The target was the His-Xaa-Ser system protein HxsD from Mucilaginibacter sp. OK283, possibly a single domain of it: MNKEEKIYELSGIVLRYLTKKITENLRRLYMDVDFQENNIILTAYFETEPSCIELDLLDDIVTNSMVAIADFSVEARVKLFEDFRYDEKHDDLIFAFFDETEYDYDL

The starting binder was a 117-residue nanobody (VHH): DVQLVESGGGVVQPGGSLRLSCVASGYITSFRSMGWYRQAPGKEREKVAHIYRRNLFLYADSAKGRFTISRDESKNTVYLQMNSLRPEDTAAYYCRAEDDDTFTDYWGQGTLVTVSS

Modelled complex:
């Protein structure tokens, strides 16, 4: 299995654990895989500083994914969406909250 | 009964690096969060970086890209690797931990970081 196929497989597993864990404050969730360390980094962008409840929901995603992905560790980084750049490179985009300001209406 | 002891502060030139350590004594096995704050003279104390539970890593804008928080659970130790240091990073750096069961805050005594020519 090449790296791209493995990333797809891992993304599909992580995606399963988003159920009931998403609030309006979560704008984007990215995944990056470090194959040298067998570590998965989830990067979560929030619109405003996340509450303790929102952090616990993200921790549930991390923990449940780690149980399901026996060969990899999983961690998350928490950031504010004001710091997000659209030219960032990530292995996959797991979740993006719809943002009407980004929608390209007919010109 | 829980005590946080910081080390690793000192004087360094701009562009340099330091690694801070915070060792928790007393046997609290489940921190809700643990991390670093700093306070420069005449300024309010500000969050730098912390780990929420075990696997969530949070950084203030001022630390982004230059500082890395990590933890060694076997040693009850949290580290702050500070790279590309600037004079504005000069401050007392404090370790903070929050107990998951009691919501009690524990603070270290602080370690001084000075960045100057």
């Amino acid at each position: 299995m090449n790296k791209e196929e493995k990333i797809y497989e891992l993304s599909g597993i992580v995606l399963r654990y988003l159920t009931k864990k998403i609030t309006e404050n979560l704008r984007r969730l990215y995944m990056d895989v470090d194959f040298q360390e067998n570590n998965i980094i989830l990067t979560a962008y929030f619109e405003t500083e996340p509450s303790c409840i929102e952090l616990d929901l993200l921790d549930d995603i991390v923990t449940n994914s780690m149980v399901a992905i026996a060969d990899f560790s999983v961690e998350a980084r928490v950031k504010l969406f004001e710091d997000f750049r659209y030219d960032e490179k990530h292995d996959d985009l797991i979740f993006a909250f719809f943002d009407e300001t980004e929608y390209d209406y007919d010109l | 009964d829980v005590q946080l002891v910081e080390s690793g502060g000192g004087v360094v030139q701009p562009g340099g690096s330091l690694r801070l350590s915070c060792v928790a004594s007393g046997y609290i096995t489940s921190f809700r969060s643990m991390g670093w704050y700093r306070q420069a003279p005449g300024k309010e104390r500000e969050k730098v970086a912390h780990i929420y539970r075990r696997n969530l890593f949070l950084y203030a804008d001022s630390a982004k890209g230059r500082f890395t928080i990590s933890r060694d659970e076997s040693k009850n130790t949290v580290y702050l690797q500070m790279n590309s240091l600037r004079p504005e990073d000069t401050a007392a750096y404090y370790c903070r931990a929050e107990d998951d069961d009691t919501f009690t805050d524990y603070w270290g005594q602080g370690t001084l970081v000075t960045v100057s020519s």

The site lay where a target helix, running through C52 to M66, met the strand from V74 to L80. The nanobody approached it mainly with CDR2 (numbering is sequential along each chain, not by an antibody scheme). Binder Y52 and R53 engaged target D56 on the helix, binder N55 and F57 made backbone hydrogen bonds to the strand, and binder L56 lay between helix and strand. Binder L58 rested on target V78, while framework D61 sat near the like charges of target E82 and D83.

All structures and binding outcomes here are predictions, with no affinity measurements behind them. Each round was built on and compared with the best design so far, called the reference.

In round 1, the R32V+L58K variant was predicted to lose much of its affinity. Binder R32, in CDR1, had only grazed target C52, and binder L58 had packed on target V78. The variant could not be placed with confidence. A charged lysine is plausibly a poor partner for valine, but either change could have been responsible.

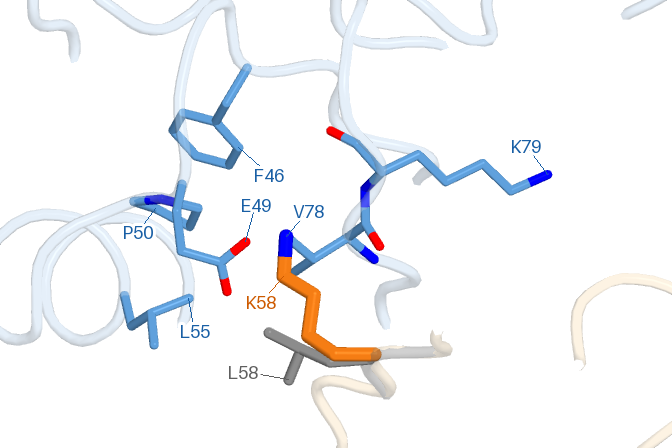
L58K overlaid on the earlier design's pose near target L55, V78 and K79, with the old side chain gray, the new one orange and target residues blue. The close-ups each come from a single predicted structure, whose polar contacts are dashed; the discussion ignores those that don't recur across predictions.

Bearing F57I in round 2, the binder was expected to bind far less strongly. Binder F57 had lain against target E75 while its backbone bonded to target A76 and V78. Isoleucine left no reliable pose. Since it too is hydrophobic and normally suits a strand, the flat ring itself probably mattered.

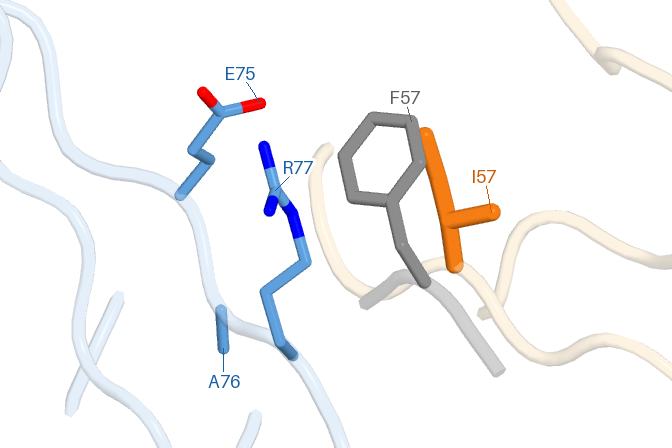
F57I beside target E75, A76 and R77.

The predicted binding outcome for T29V+Y52W+L58I, in round 3, was a gain. Binder W52 kept the tyrosine's packing on target L55 and D56 and a hydrogen bond to D56, and also reached target C52. Binder I58 stayed on target V78 and added target L55, while position 29 made no lasting contact before or after. The like-charge approach of binder D61 to target E82 also disappeared. Broader coverage of the helix may explain the gain, though no single change could be credited. This variant became the reference.

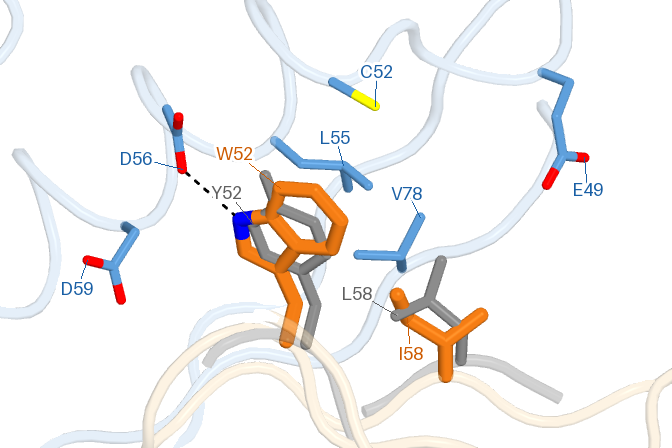
Y52W+L58I among target C52, L55, D56 and V78.

Round 4 scored L56W+I58L against the target: a large loss in predicted affinity. Binder L56 had nestled among target L55, L58, D59, V62 and A76, and the variant had no dependable pose. I58L merely restored the starting residue, so the likelier cause was tryptophan crowding the space between helix and strand.

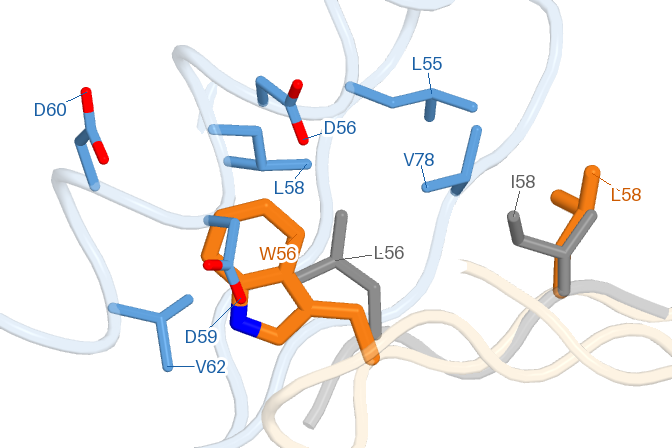
L56W+I58L overlaid on the earlier design's pose, near target L55, L58, D59, V62 and V78.

The N55L+F57I+I58V variant of round 5 was computed to lose affinity heavily. Binder N55 had touched target V62 and E75 and bonded through its backbone to target A76, but no trustworthy complex emerged to show what replaced this. F57I had already been damaging alone, so little could be learned about its companions.

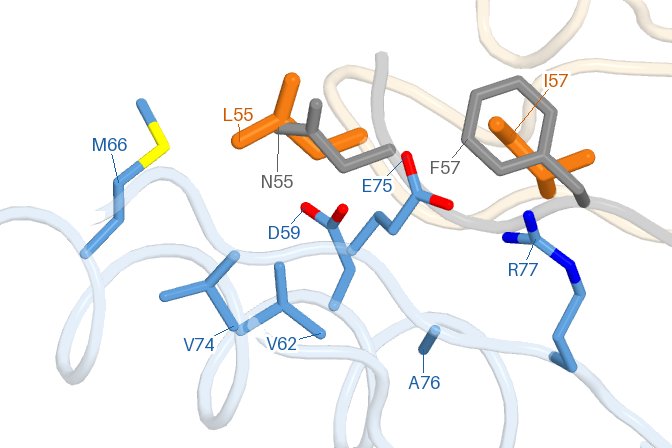
N55L+F57I near target V62, M66, E75 and A76.

With R32E+L56F+I58P in round 6, the binder was predicted to bind much more weakly, and its placement was uncertain. The changes reversed the charge of binder R32, which in the reference packed on target C52, enlarged binder L56, and put proline next to the backbone pairing at F57. Proline restricts the backbone and lacks an amide hydrogen, but any of these could have done the harm.

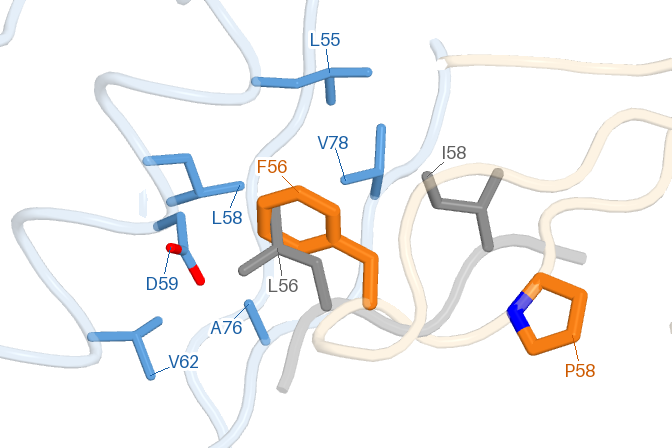
L56F+I58P near target L55, L58, V62, A76 and V78.

For L56F alone, in round 7, the computed outcome was a large loss of binding. The leucine's fit against target L55, L58, D59, V62 and A76 gave way to no clear binding mode. Phenylalanine is just as hydrophobic, which suggested that this hollow selected for size and shape and could not take a rigid ring.

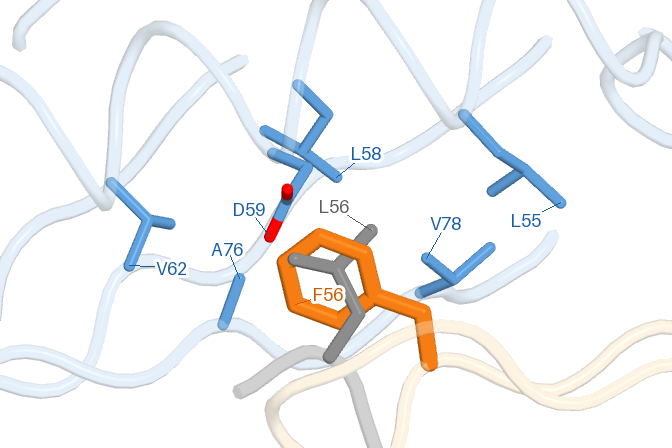
L56F among target L55, L58, D59, V62 and A76.

Round 8 assessed L56F+F57Y: a steep fall in predicted affinity. Tyrosine preserved the ring that had lain on target E75 and added a hydroxyl, yet the model could not settle on a pose. L56F was probably enough to account for this, leaving open whether binder position 57 tolerated tyrosine.

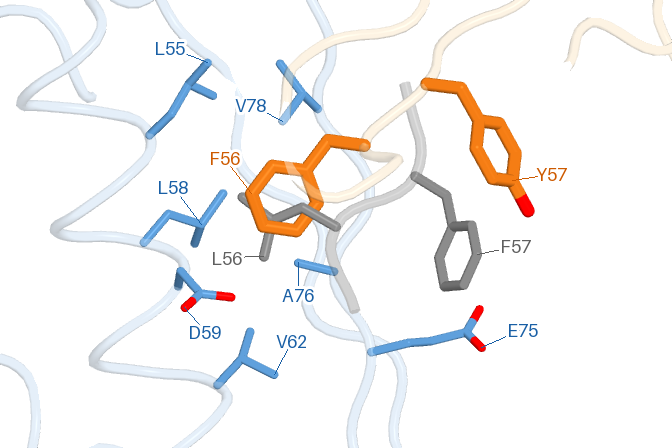
L56F+F57Y near target L58, V62, E75 and A76.

In round 9, the R32F variant was expected to give up much of its affinity. Binder R32 had packed only on target C52, yet with phenylalanine there was no convincing complex. That modest contact did not explain so large an effect. The arginine may have supported the binder's loops, or its charge may have suited the acidic helix.

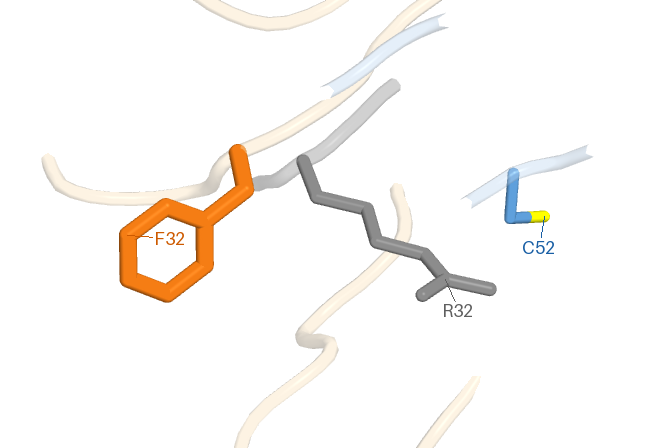
R32F beside target C52.

Carrying W52K+N55D+L56F in round 10, the binder was modelled as binding far less tightly, with no secure pose. Lysine removed the binder's indole from target C52, L55 and D56, and aspartate put a negative charge where binder N55 had touched target E75. Both looked unfavorable, but L56F obscured their separate effects.

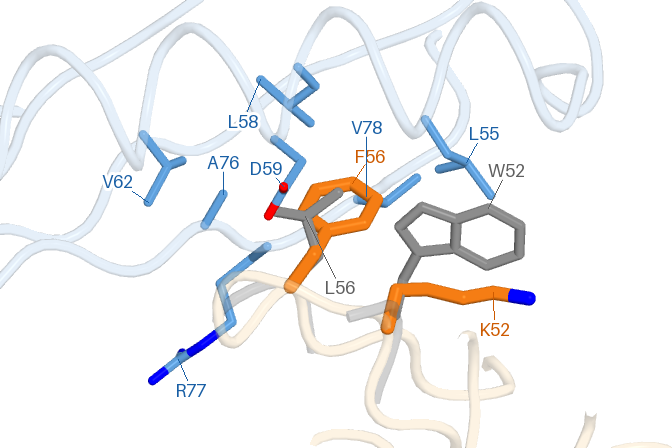
W52K+L56F overlaid on the earlier design's pose, near target L55, L58, D59 and V62.

The predicted result for L56F+F57Y+I58V, in round 11, was a large loss. This was the pair from round 8 plus a shorter side chain where binder I58 had met target L55 and V78. The pose remained unresolved, so trimming position 58 apparently did not make room for the ring at 56.

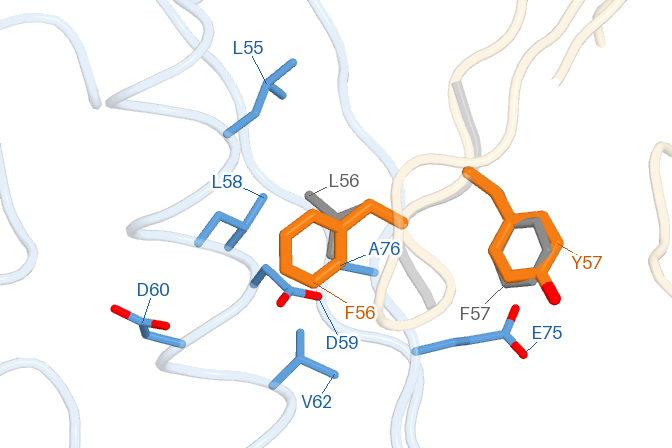
L56F+F57Y overlaid on the earlier design's pose, near target L58, V62, E75 and A76.

Round 12 evaluated R53K+F57L: a sharp drop in computed affinity. Binder K53 kept the arginine's salt bridge to target D56 and its packing on target D59. Binder L57 kept the backbone bonds to target A76 and V78 but no longer packed on target E75. Together with F57I, this suggested that backbone pairing was insufficient without the ring, although a cost from lysine could not be excluded.

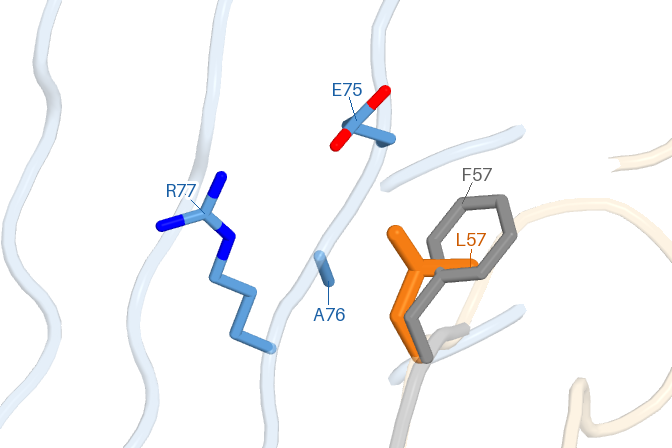
F57L beside target E75, A76 and R77.

The N55W+L56Y variant, in round 13, was predicted to lose a great deal of affinity and could not be docked reliably. It placed large rings where binder N55 had met target V62 and E75 and where binder L56 had filled the hollow. Tyrosine at 56 presumably shared phenylalanine's problem, so tryptophan at 55 could not be judged.

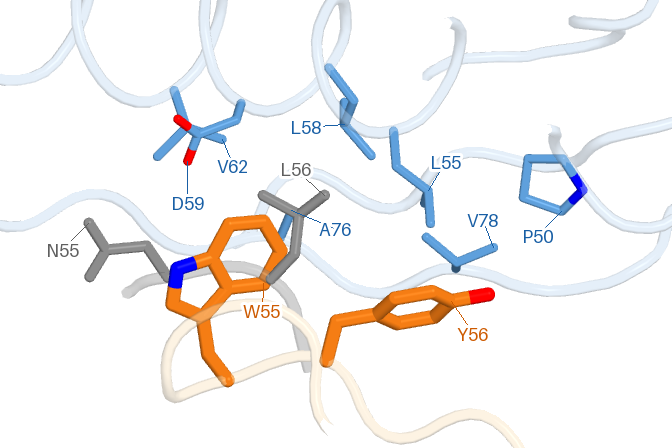
N55W+L56Y near target L55, L58, D59, V62 and A76.

Bearing R53K+F57Q+I58V in round 14, the binder was expected to hold the target much less strongly. Its position on the target was undetermined. Lysine had preserved the salt bridge to target D56 in round 12, so suspicion fell mainly on flexible, polar glutamine replacing the binder's ring over target E75, though the changes were not separated.

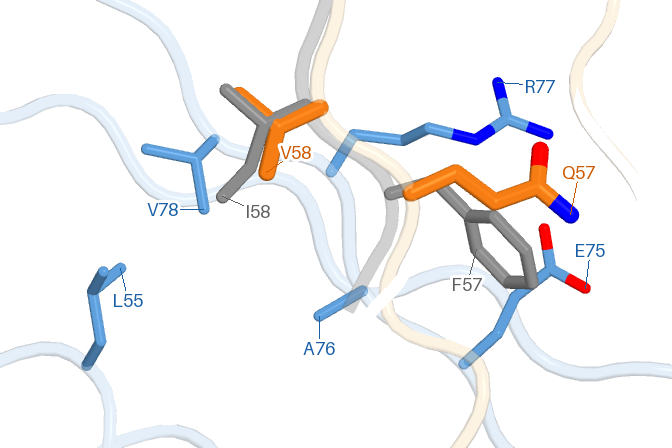
F57Q+I58V overlaid on the earlier design's pose, near target L55, E75, R77 and V78.

The modelled binding outcome for N55Q+I58G, in round 15, was a large loss, without a credible pose. Glutamine lengthened the binder's amide side chain near target V62 and E75, and glycine removed the side chain that had covered target L55 and V78. Glycine may also have loosened the segment pairing with the target strand.

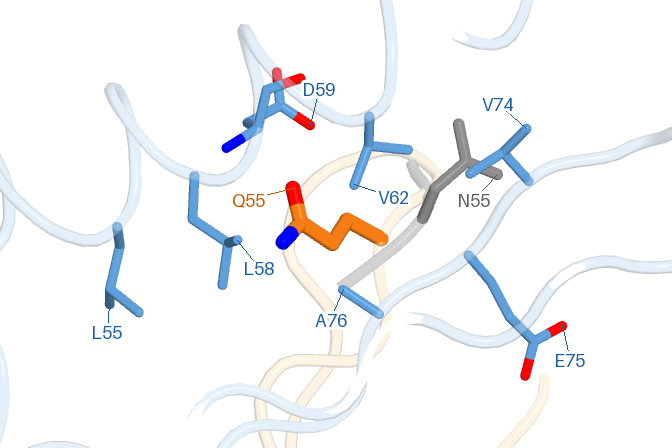
N55Q overlaid on the earlier design's pose, near target V62, V74, E75 and A76.

Round 16 scored R32W+N55M: a major loss in predicted affinity. No well-defined complex replaced the contacts of binder R32 with target C52 or of binder N55 with target V62 and E75. An aromatic residue at 32 had been harmful alone in round 9, so the methionine was not necessarily at fault.

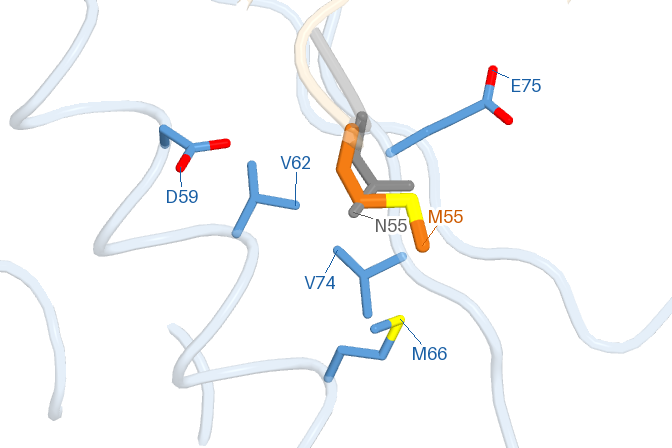
N55M near target V62, M66, V74 and E75.

In round 17, the Y59D variant was predicted to gain affinity. Binder Y59 had made no persistent contact, the new aspartate only brushed target V78, and binder N55 ceased to pack on target E75. These contacts did not explain the gain; the smaller residue may have let the end of CDR2 settle closer to the strand. Y59D was carried into the new reference.

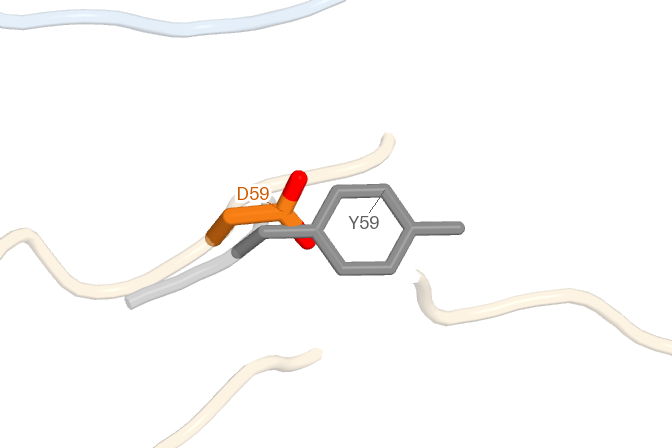
Y59D, with no target residue near enough to be drawn.

With N55Y+I58V in round 18, the binder was computed to bind more strongly. Binder Y55 kept the packing on target V62 and the backbone bond to target A76, and extended along the helix to target T63 and M66. Binder V58 stayed on target V78 but let go of target L55. Elsewhere, binder L56 reached target V78, binder D59 formed a backbone-to-backbone bond with it, and binder D61 gained a backbone hydrogen bond to target E49, while binder R53 stopped packing on target D59. Wider helix coverage and longer strand pairing plausibly contributed, though neither change was isolated. Both were kept.

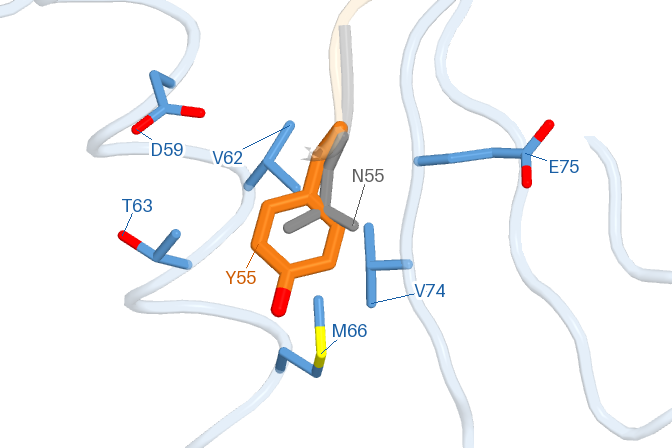
N55Y near target V62, T63 and M66.

The round 18 design was the best overall, with a confidently modelled interface and far better predicted binding than the start, from which it differed by T29V+Y52W+N55Y+L58V+Y59D.

Its sequence was: DVQLVESGGGVVQPGGSLRLSCVASGYIVSFRSMGWYRQAPGKEREKVAHIWRRYLFVDADSAKGRFTISRDESKNTVYLQMNSLRPEDTAAYYCRAEDDDTFTDYWGQGTLVTVSS

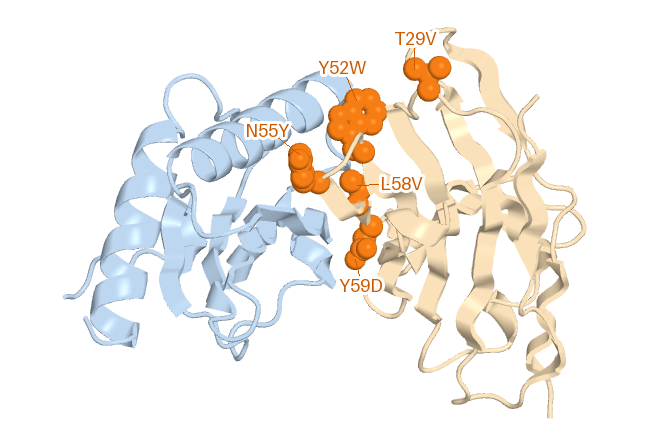
The whole final complex, with the target pale blue, the binder pale orange and side chains that differ from the start as orange spheres.

On this target, the predictions favored a CDR2 that paired its backbone with target A76 and V78, through binder positions 55, 57 and 59, while its side chains covered the neighboring helix. The core was leucine at binder 56, fitting between helix and strand, and phenylalanine at 57, lying over target E75 and R77. The best design had tryptophan at 52 and arginine at 53 to engage target D56, and tyrosine at 55 to cover target V62, T63 and M66. Position 58 suited a branched hydrophobic residue against target V78, and 59 did better with aspartate than tyrosine. The framework added support at the edge, including a salt bridge from binder K64 to target E82 and a backbone hydrogen bond from binder I69 to target R77.

The predictions argued against aromatic residues at binder 56, removing the ring at 57, and replacing R32, each backed by a single change as well as by combinations. Lysine, proline or glycine at 58 also looked unpromising, though they were only seen alongside other changes.